The target was a DUF3572 family protein from Phaeovulum, possibly a single domain of it.

Target sequence: MRIGQDTAEDLAASATIWLAGDPEIAGGFLSATGLAPEDLAQVAGDRGFLLAVLDYLLQRDDWVLAFARDQGIDPALPMLARQVLAGRAGMNWT

Starting antibody Fv, with heavy (HC) and light (LC) chains each numbered sequentially: VH: EVQLQESGPSLVKPSQTLSLTCSVTGDSITDGRWNWIRKFPGNKLEYMGYIFYEGYTYYNPSLESRISITRDTSKNQYYLQLNSVTTEDTATYFCARTVLAKNSLYWGQGTTLTVSS VL: QAVVTQESALTTSPGETVTLTCRSSTGAVALLPGLNWVQEKPDHLFTGLIGGTSNRYPGVPARFSGSLIGDKAALTITGAQTEDEAIYFCALWTPKDRVFGGGTKLTVL

Here is the predicted structure of the unmutated complex.
Amino acid sequence: MRIGQDTAEDLAASATIWLAGDPEIAGGFLSATGLAPEDLAQVAGDRGFLLAVLDYLLQRDDWVLAFARDQGIDPALPMLARQVLAGRAGMNWT
Amino acid sequence: EVQLQESGPSLVKPSQTLSLTCSVTGDSITDGRWNWIRKFPGNKLEYMGYIFYEGYTYYNPSLESRISITRDTSKNQYYLQLNSVTTEDTATYFCARTVLAKNSLYWGQGTTLTVSS
Amino acid sequence: QAVVTQESALTTSPGETVTLTCRSSTGAVALLPGLNWVQEKPDHLFTGLIGGTSNRYPGVPARFSGSLIGDKAALTITGAQTEDEAIYFCALWTPKDRVFGGGTKLTVL
């Protein structure tokens, strides 16, 4: 199963929106990463942030299942998106 | 550059099904999120739904009993079907492409559809 | 379902600075990365302006900026031009809703 770059980035941005909608999950993410609350409002163009969001989401199967139900997608897609983003992050595309 | 163009009838009678096509050039509909949005008389916008990777869909709950979004990847087109229309479905219908992480937001030109006896 | 509230109309003059606001019934709009500002010009010409709080879409003139004012998102036009006369929509994507505000009609006289 293969997903495109834009699909992977859109899933990561959607995961950010999902995570930001629950204060306890958002608070845990900010605490774990050391990021400021305003960083949650700035998803465009920051691949490292999107990777961190997906890595955090993927720590808990119940979060992955809830996100997938919210998006109407296969629960396997967040991991695929993470793999696509990590591959491109390692290739110096900028 | 991505371009989206809506096509379909301009007039539909109440109780019939409206069917619209979005034709896409400049990118593949197999990647990204592909939306339908409508604008009512009086400038109110309503998000209708999307089609996404492998044909996954989201529908606005207010429309869920009546709406269907499908695609034909070989033609690079996606479609809106809305069943059992009433005069309240009179609107300008837009297809749109969004990828939030890239600040990509492309709108079609819109097609006006009137529901009238 | 969230309700997104915007001013219904504002009037400004060429060269002036004008600020449009966007408020969500469900709380602090400014913390939601799904916020978008969209411009509609005559003949249904829709253009994305700002994604998130402040990220200008490519090609959007620098006079458009996004910010936070209290619990509201704000779109500021610094040095308004006559071509900026348009309807400006705030769109909010939440986990449960994908909604638009009622739009602000900006008149530039």

All structures and binding outcomes below were predictions, with no experimental measurement behind them.

## Candidate 1

Binding-wise, the variant with HC Asp31 to Tyr and HC Phe52 to Arg was predicted to be severely impaired. No reliable pose emerged. Asp31 in CDR-H1 had hydrogen-bonded to target Asp6 and Thr7, while Phe52 in CDR-H2 had lain against target Thr7, Asp10, Leu11 and Ile73. Arginine plausibly suited that partly hydrophobic patch poorly.

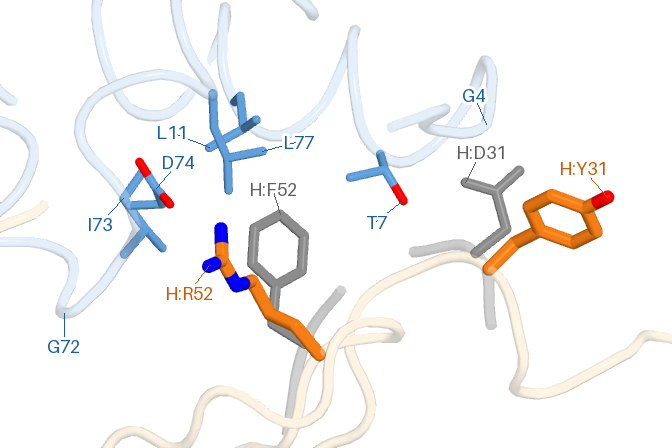
HC Asp31 to Tyr and HC Phe52 to Arg, overlaid on the earlier pose near target Thr7, Leu11 and Ile73, with old side chains gray, new ones orange and target residues blue. Only one of the repeated predictions is pictured each time, with dashes for its possible hydrogen bonds; the text counts only contacts that most of the models share.

## Candidate 2

With HC Asp31 to Asn and LC Gly34 to Asp, predicted binding weakened. The pose became uncertain, although asparagine removed a negative charge near target Asp6. Gly34 in CDR-L1 had grazed target Ile17, a hydrophobic neighbour that may have tolerated aspartate badly.

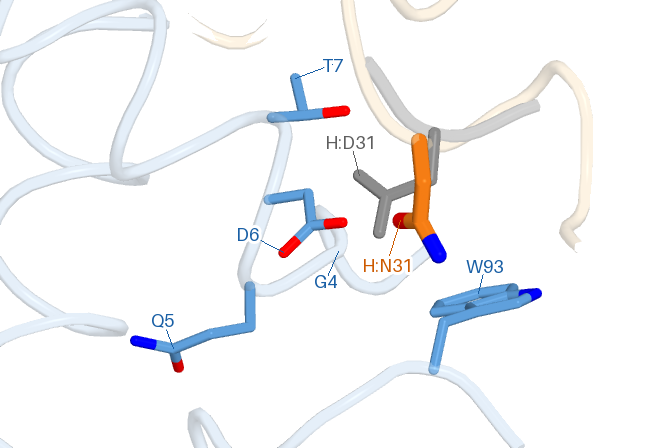
HC Asp31 to Asn, near target Gly4, Asp6 and Thr7.

## Candidate 3

The variant with HC Ala101 to Ile and LC Pro33 to Leu was predicted to bind about as well as the incumbent, which stayed. In CDR-H3, Ile101 traded contact with target Glu9 and a backbone hydrogen bond to Gly45 for packing against Ala13 and Ala44. In CDR-L1, Leu33 kept target Thr16 and Ile17 but lost Leu40 and Ala41. Gains and losses may have cancelled.

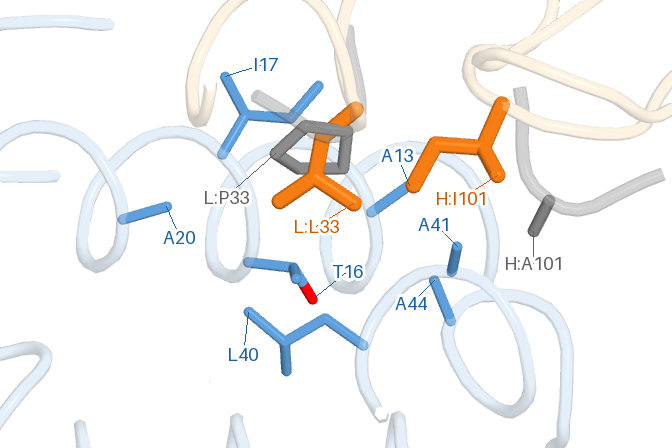
LC Pro33 to Leu and HC Ala101 to Ile, near target Ala13, Thr16, Ile17 and Ala44.

## Candidate 4

The outcome for HC Arg33 to Gly with LC Leu31 to Ser was poorer predicted binding. No dependable pose remained. Glycine could supply neither Arg33's salt bridge to target Asp10 nor its hydrogen bond to Ser14, and serine offered less nonpolar surface where Leu31 had met target Pro37.

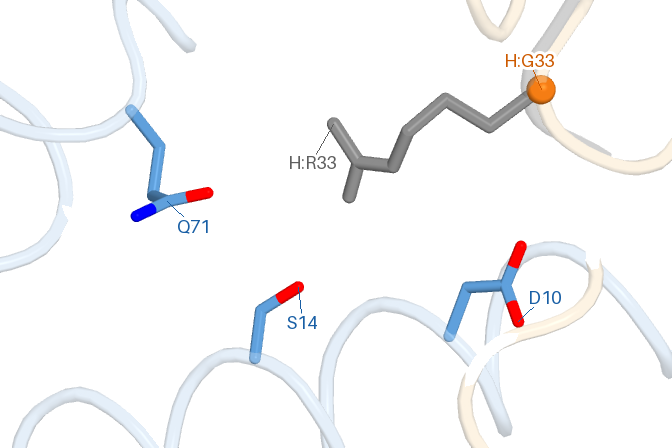
HC Arg33 to Gly, near target Asp10, Ser14 and Gln71.

## Candidate 5

HC Gly32 to Arg with HC Ala101 to Asp impaired modelled binding and left the pose unresolved. Gly32 had hydrogen-bonded through its backbone to target Thr7, perhaps leaving little room for a side chain. Ala101 had rested against target Glu9, which could repel an aspartate.

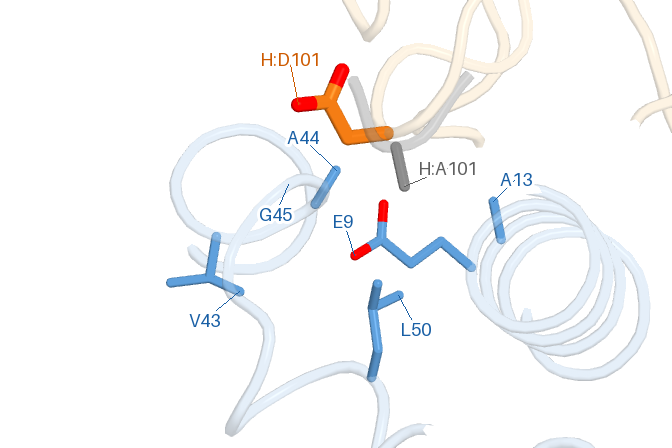
HC Ala101 to Asp, near target Glu9, Ala13 and Gly45.

## Candidate 6

The variant with HC Lys102 to Asp and LC Thr53 to Ser was predicted to be strongly impaired. It had no credible pose. Lys102 had formed a salt bridge with target Asp6, so charge reversal was the likelier cause; Thr53 in CDR-L2 had only brushed target Ala41 and Gln42.

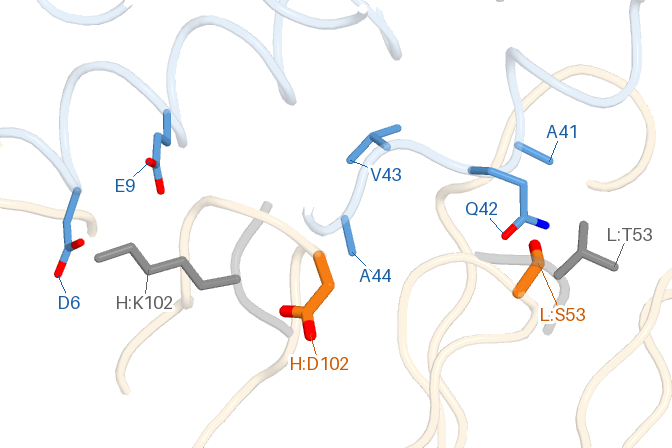
HC Lys102 to Asp and LC Thr53 to Ser, overlaid on the earlier pose near target Asp6, Glu9, Ala41 and Gln42.

## Candidate 7

With HC Tyr53 to Phe and HC Lys102 to Arg, predicted binding improved, and this became the incumbent. Phe53 gave up a hydrogen bond to the backbone of target Arg2 but still packed against Met1, Arg2, Ile3, Thr7 and Leu77, suggesting that the ring mattered more than the hydroxyl. Arg102 kept the salt bridge to target Asp6 and also reached Glu9. Neither change was tested alone.

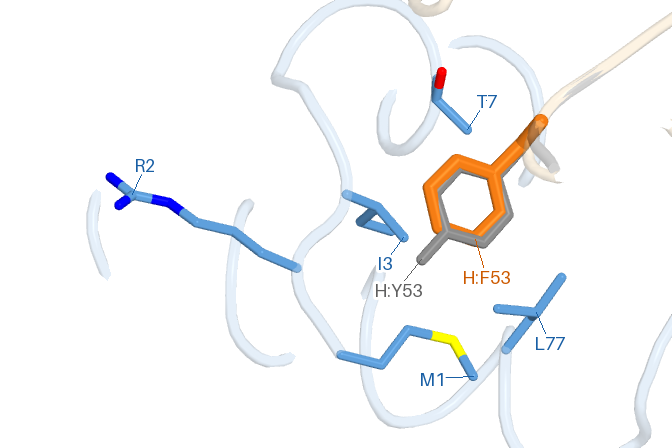
HC Tyr53 to Phe, near target Met1, Arg2, Ile3, Thr7 and Leu77.

## Candidate 8

The variant with HC Gly32 to Ser and HC Arg102 to Lys was predicted to bind less well than the incumbent. Ser32 preserved the backbone hydrogen bond to target Thr7, but Lys102 held neither Asp6 nor Glu9. Because lysine had reached Asp6 in the starting design, its shorter length alone could not explain this.

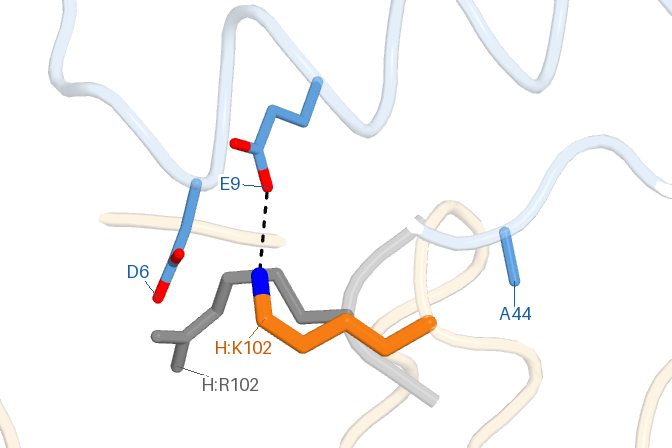
HC Arg102 to Lys, near target Asp6 and Glu9.

## Candidate 9

The result of HC Asp31 to Leu with HC Arg102 to His was much poorer predicted binding. The complex could not be modelled reliably. Leucine lacked Asp31's hydrogen-bonding side chain, and histidine, short and mostly neutral, was unlikely to replace the salt bridge to target Asp6.

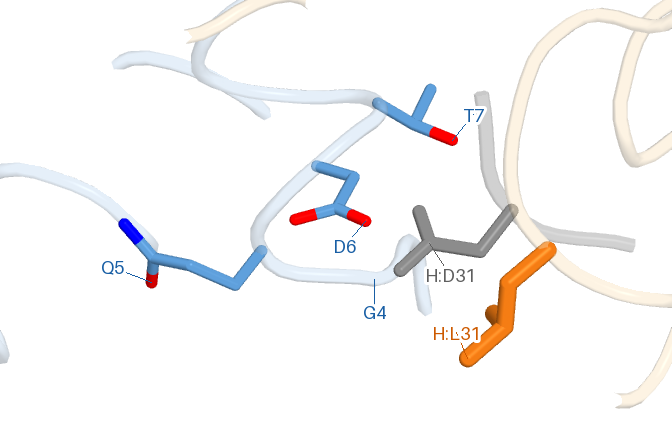
HC Asp31 to Leu, overlaid on the earlier pose near target Gly4, Asp6 and Thr7.

## Candidate 10

HC Asp31 to Ser with HC Gly32 to Glu sharply reduced modelled binding. No trustworthy pose was found. Serine may not have reproduced Asp31's hydrogen bonds to target Asp6 and Thr7, while glutamate added bulk and negative charge near the same acidic helix.

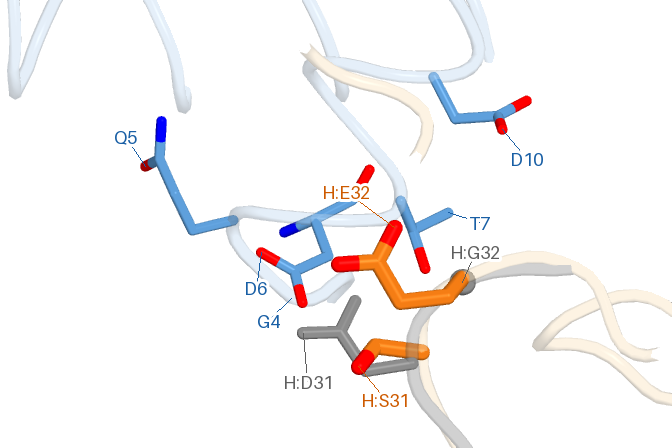
HC Asp31 to Ser and HC Gly32 to Glu, overlaid on the earlier pose near target Asp6, Thr7 and Asp10.

## Candidate 11

Binding-wise, the variant with HC Tyr50 to Ile and LC Gly34 to Leu was predicted to be greatly impaired. Its pose was uncertain. In the incumbent, Tyr50 had only skimmed target Gln71, and Gly34 target Ile17, so lost contacts explained little. With both aspartate and leucine appearing in weaker candidates, LC position 34 may have needed glycine's smallness or flexibility.

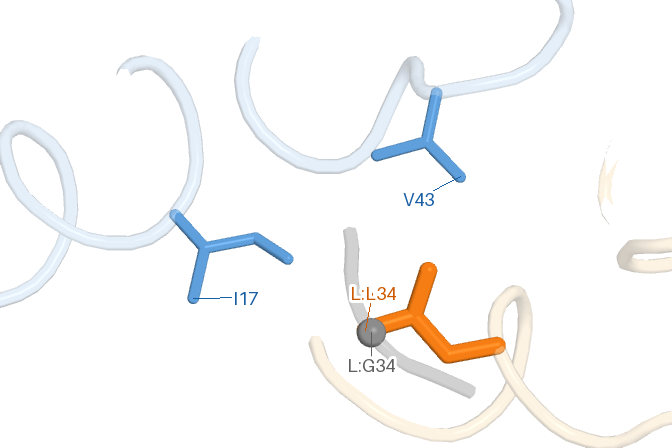
LC Gly34 to Leu, near target Ile17 and Val43.

## Candidate 12

With HC Tyr50 to Arg and LC Val29 to Phe, predicted binding strengthened, giving a new incumbent. Arg50 hydrogen-bonded to the backbone of target Gln71. Phe29 reached target Ala26 and Leu40, a nonpolar surface suited to its ring, where valine had made no lasting contact.

Elsewhere, HC Asp31 gained packing against target Thr7, LC Trp93 met Ile17, and the LC Pro95 backbone hydrogen-bonded to Gln71. HC Tyr56 lost a hydrogen bond to the target Asp74 backbone. Either change could have driven the gain.

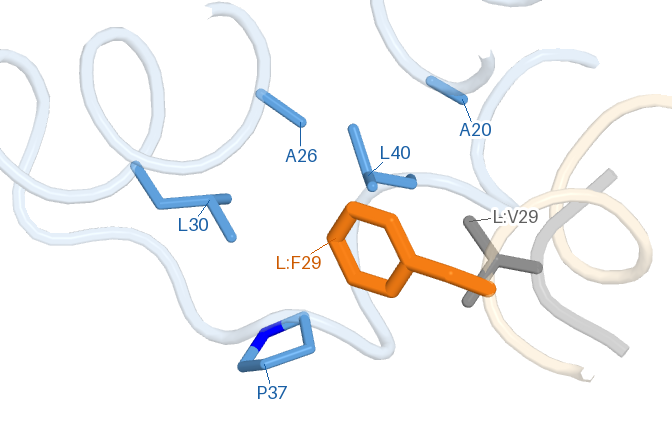
LC Val29 to Phe, near target Ala26 and Leu40.

## Candidate 13

The variant with HC Arg33 to Ile and HC Tyr56 to Trp was predicted to bind far more weakly. It yielded no reliable pose. Isoleucine, like glycine earlier, could not replace Arg33's bonds to target Asp10 and Ser14. Tryptophan may also have been too large where Tyr56 had lain against target Ile73, Asp74 and Leu77.

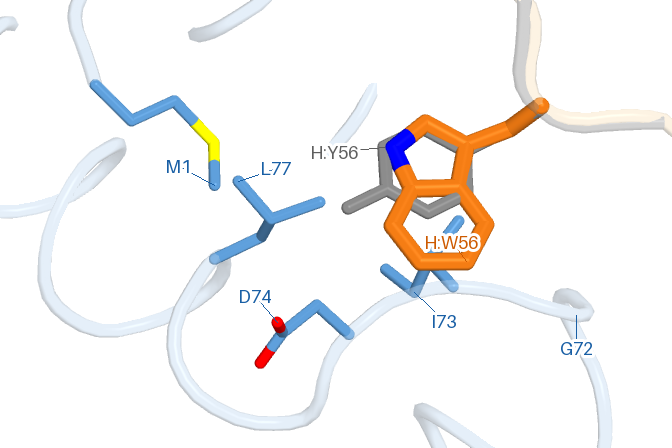
HC Tyr56 to Trp, overlaid on the earlier pose near target Ile73, Asp74 and Leu77.

## Candidate 14

The outcome for LC Thr53 to Ile with LC Arg98 to Phe was improved predicted binding, and both changes were carried forward. The contacts did not explain it. Ile53 only grazed target Ala41, as threonine had, and position 98 in CDR-L3 made no stable target contact before or after. HC Asp31 even lost its packing against target Asp6 and Thr7 and its hydrogen bond to the Thr7 backbone.

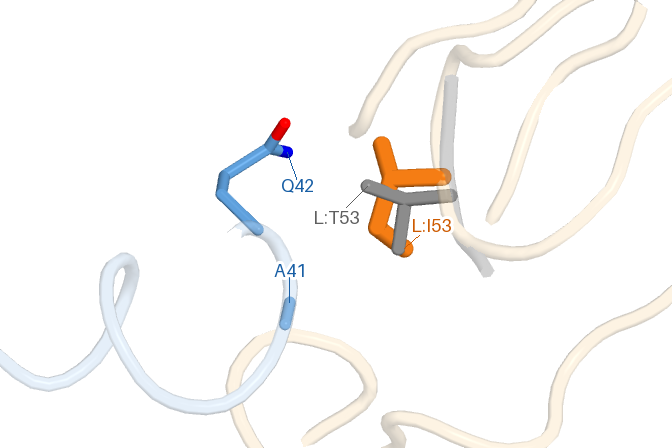
LC Thr53 to Ile, near target Ala41 and Gln42.

## Candidate 15

HC Leu105 to Ile with LC Pro33 to Ile lowered modelled binding. Neither residue at HC 105 engaged the target steadily. Ile33 kept target Thr16 and Ile17 and exchanged Ala20 for Leu40. LC Phe29 gained target Ala20, and HC Asp31 recovered its hydrogen bond to the target Thr7 backbone, so the contacts offered no clear cause.

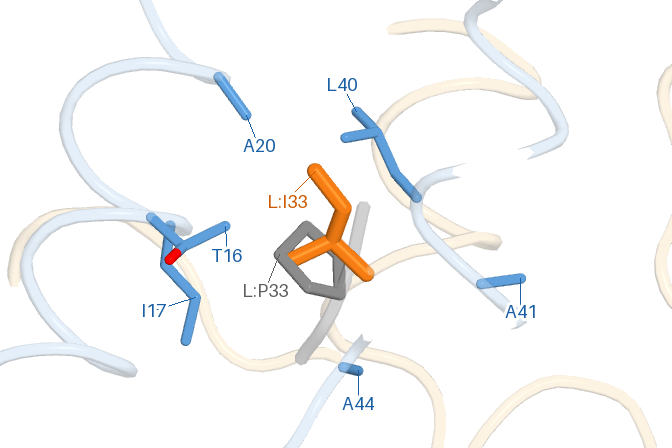
LC Pro33 to Ile, near target Thr16, Ile17, Ala20 and Leu40.

## Candidate 16

The variant with LC Pro33 to Ile and LC Lys96 to Arg was predicted to be impaired. Yet Ile33 added target Leu40 to proline's contacts, and Arg96 formed a salt bridge with target Asp70, which lysine had merely packed against. HC Phe53 also gained target Arg2, and LC Phe29 gained Ala20. Since leucine had appeared tolerated at LC 33, isoleucine's branching near the backbone may have suited the loop poorly, though it was never tested alone.

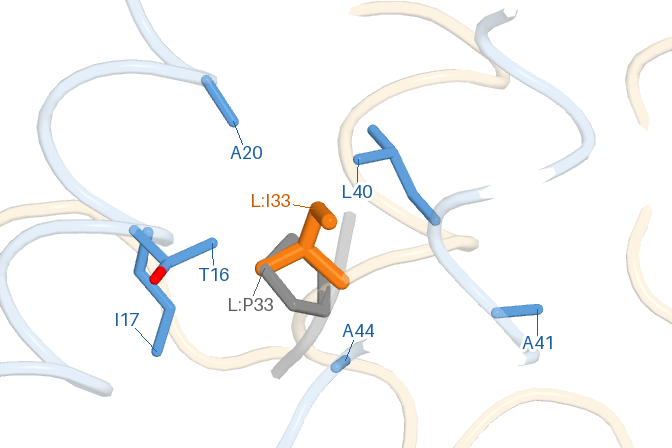
LC Pro33 to Ile, near target Thr16, Ile17, Ala20 and Leu40.

## The best design and the target's preferences

Candidate 14 was the best overall, with a confidently modelled interface and far better predicted binding than the start. It carried HC Tyr50 to Arg, Tyr53 to Phe and Lys102 to Arg, and LC Val29 to Phe, Thr53 to Ile and Arg98 to Phe.

Final sequence: VH: EVQLQESGPSLVKPSQTLSLTCSVTGDSITDGRWNWIRKFPGNKLEYMGRIFFEGYTYYNPSLESRISITRDTSKNQYYLQLNSVTTEDTATYFCARTVLARNSLYWGQGTTLTVSS VL: QAVVTQESALTTSPGETVTLTCRSSTGAFALLPGLNWVQEKPDHLFTGLIGGISNRYPGVPARFSGSLIGDKAALTITGAQTEDEAIYFCALWTPKDFVFGGGTKLTVL

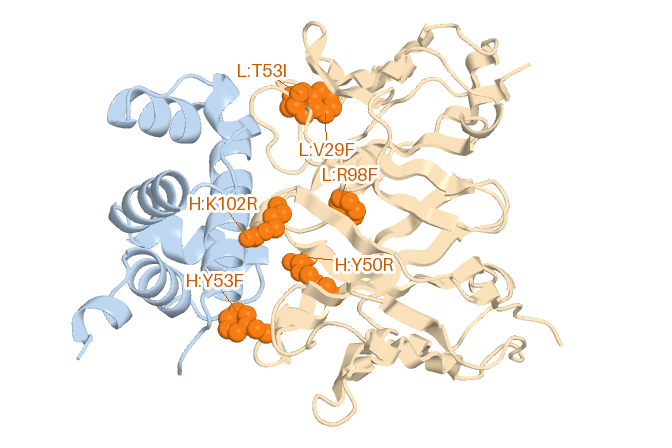
The whole final complex, with the target pale blue, the binder pale orange and side chains differing from the start as orange spheres.

The predictions favored aromatic rings at HC 52, 53 and 56 over the hydrophobic patch of target Ile3, Leu11, Ile73 and Leu77. Along the target's acidic helix, they favored HC Arg33 paired with Asp10, HC Asp31 hydrogen-bonded to Thr7 despite nearby Asp6, and nonpolar HC Leu100 and Ala101 against Asp10, Ser14 and Glu9. LC Pro33, Trp93 and Pro95 supplied nonpolar cover for target Thr16, Ile17, Trp18 and Ala20. HC Arg50, HC Arg102 and LC Phe29 also came with gains, although their contacts were not evident in the final model.

Because changes came in pairs, individual preferences remained inferences. On that basis, the predictions favored keeping glycine at HC 32 and LC 34, and avoiding acidic residues at HC 101 and 102, arginine at HC 52, tryptophan at HC 56, isoleucine at LC 33, and replacement of HC Asp31 or Arg33.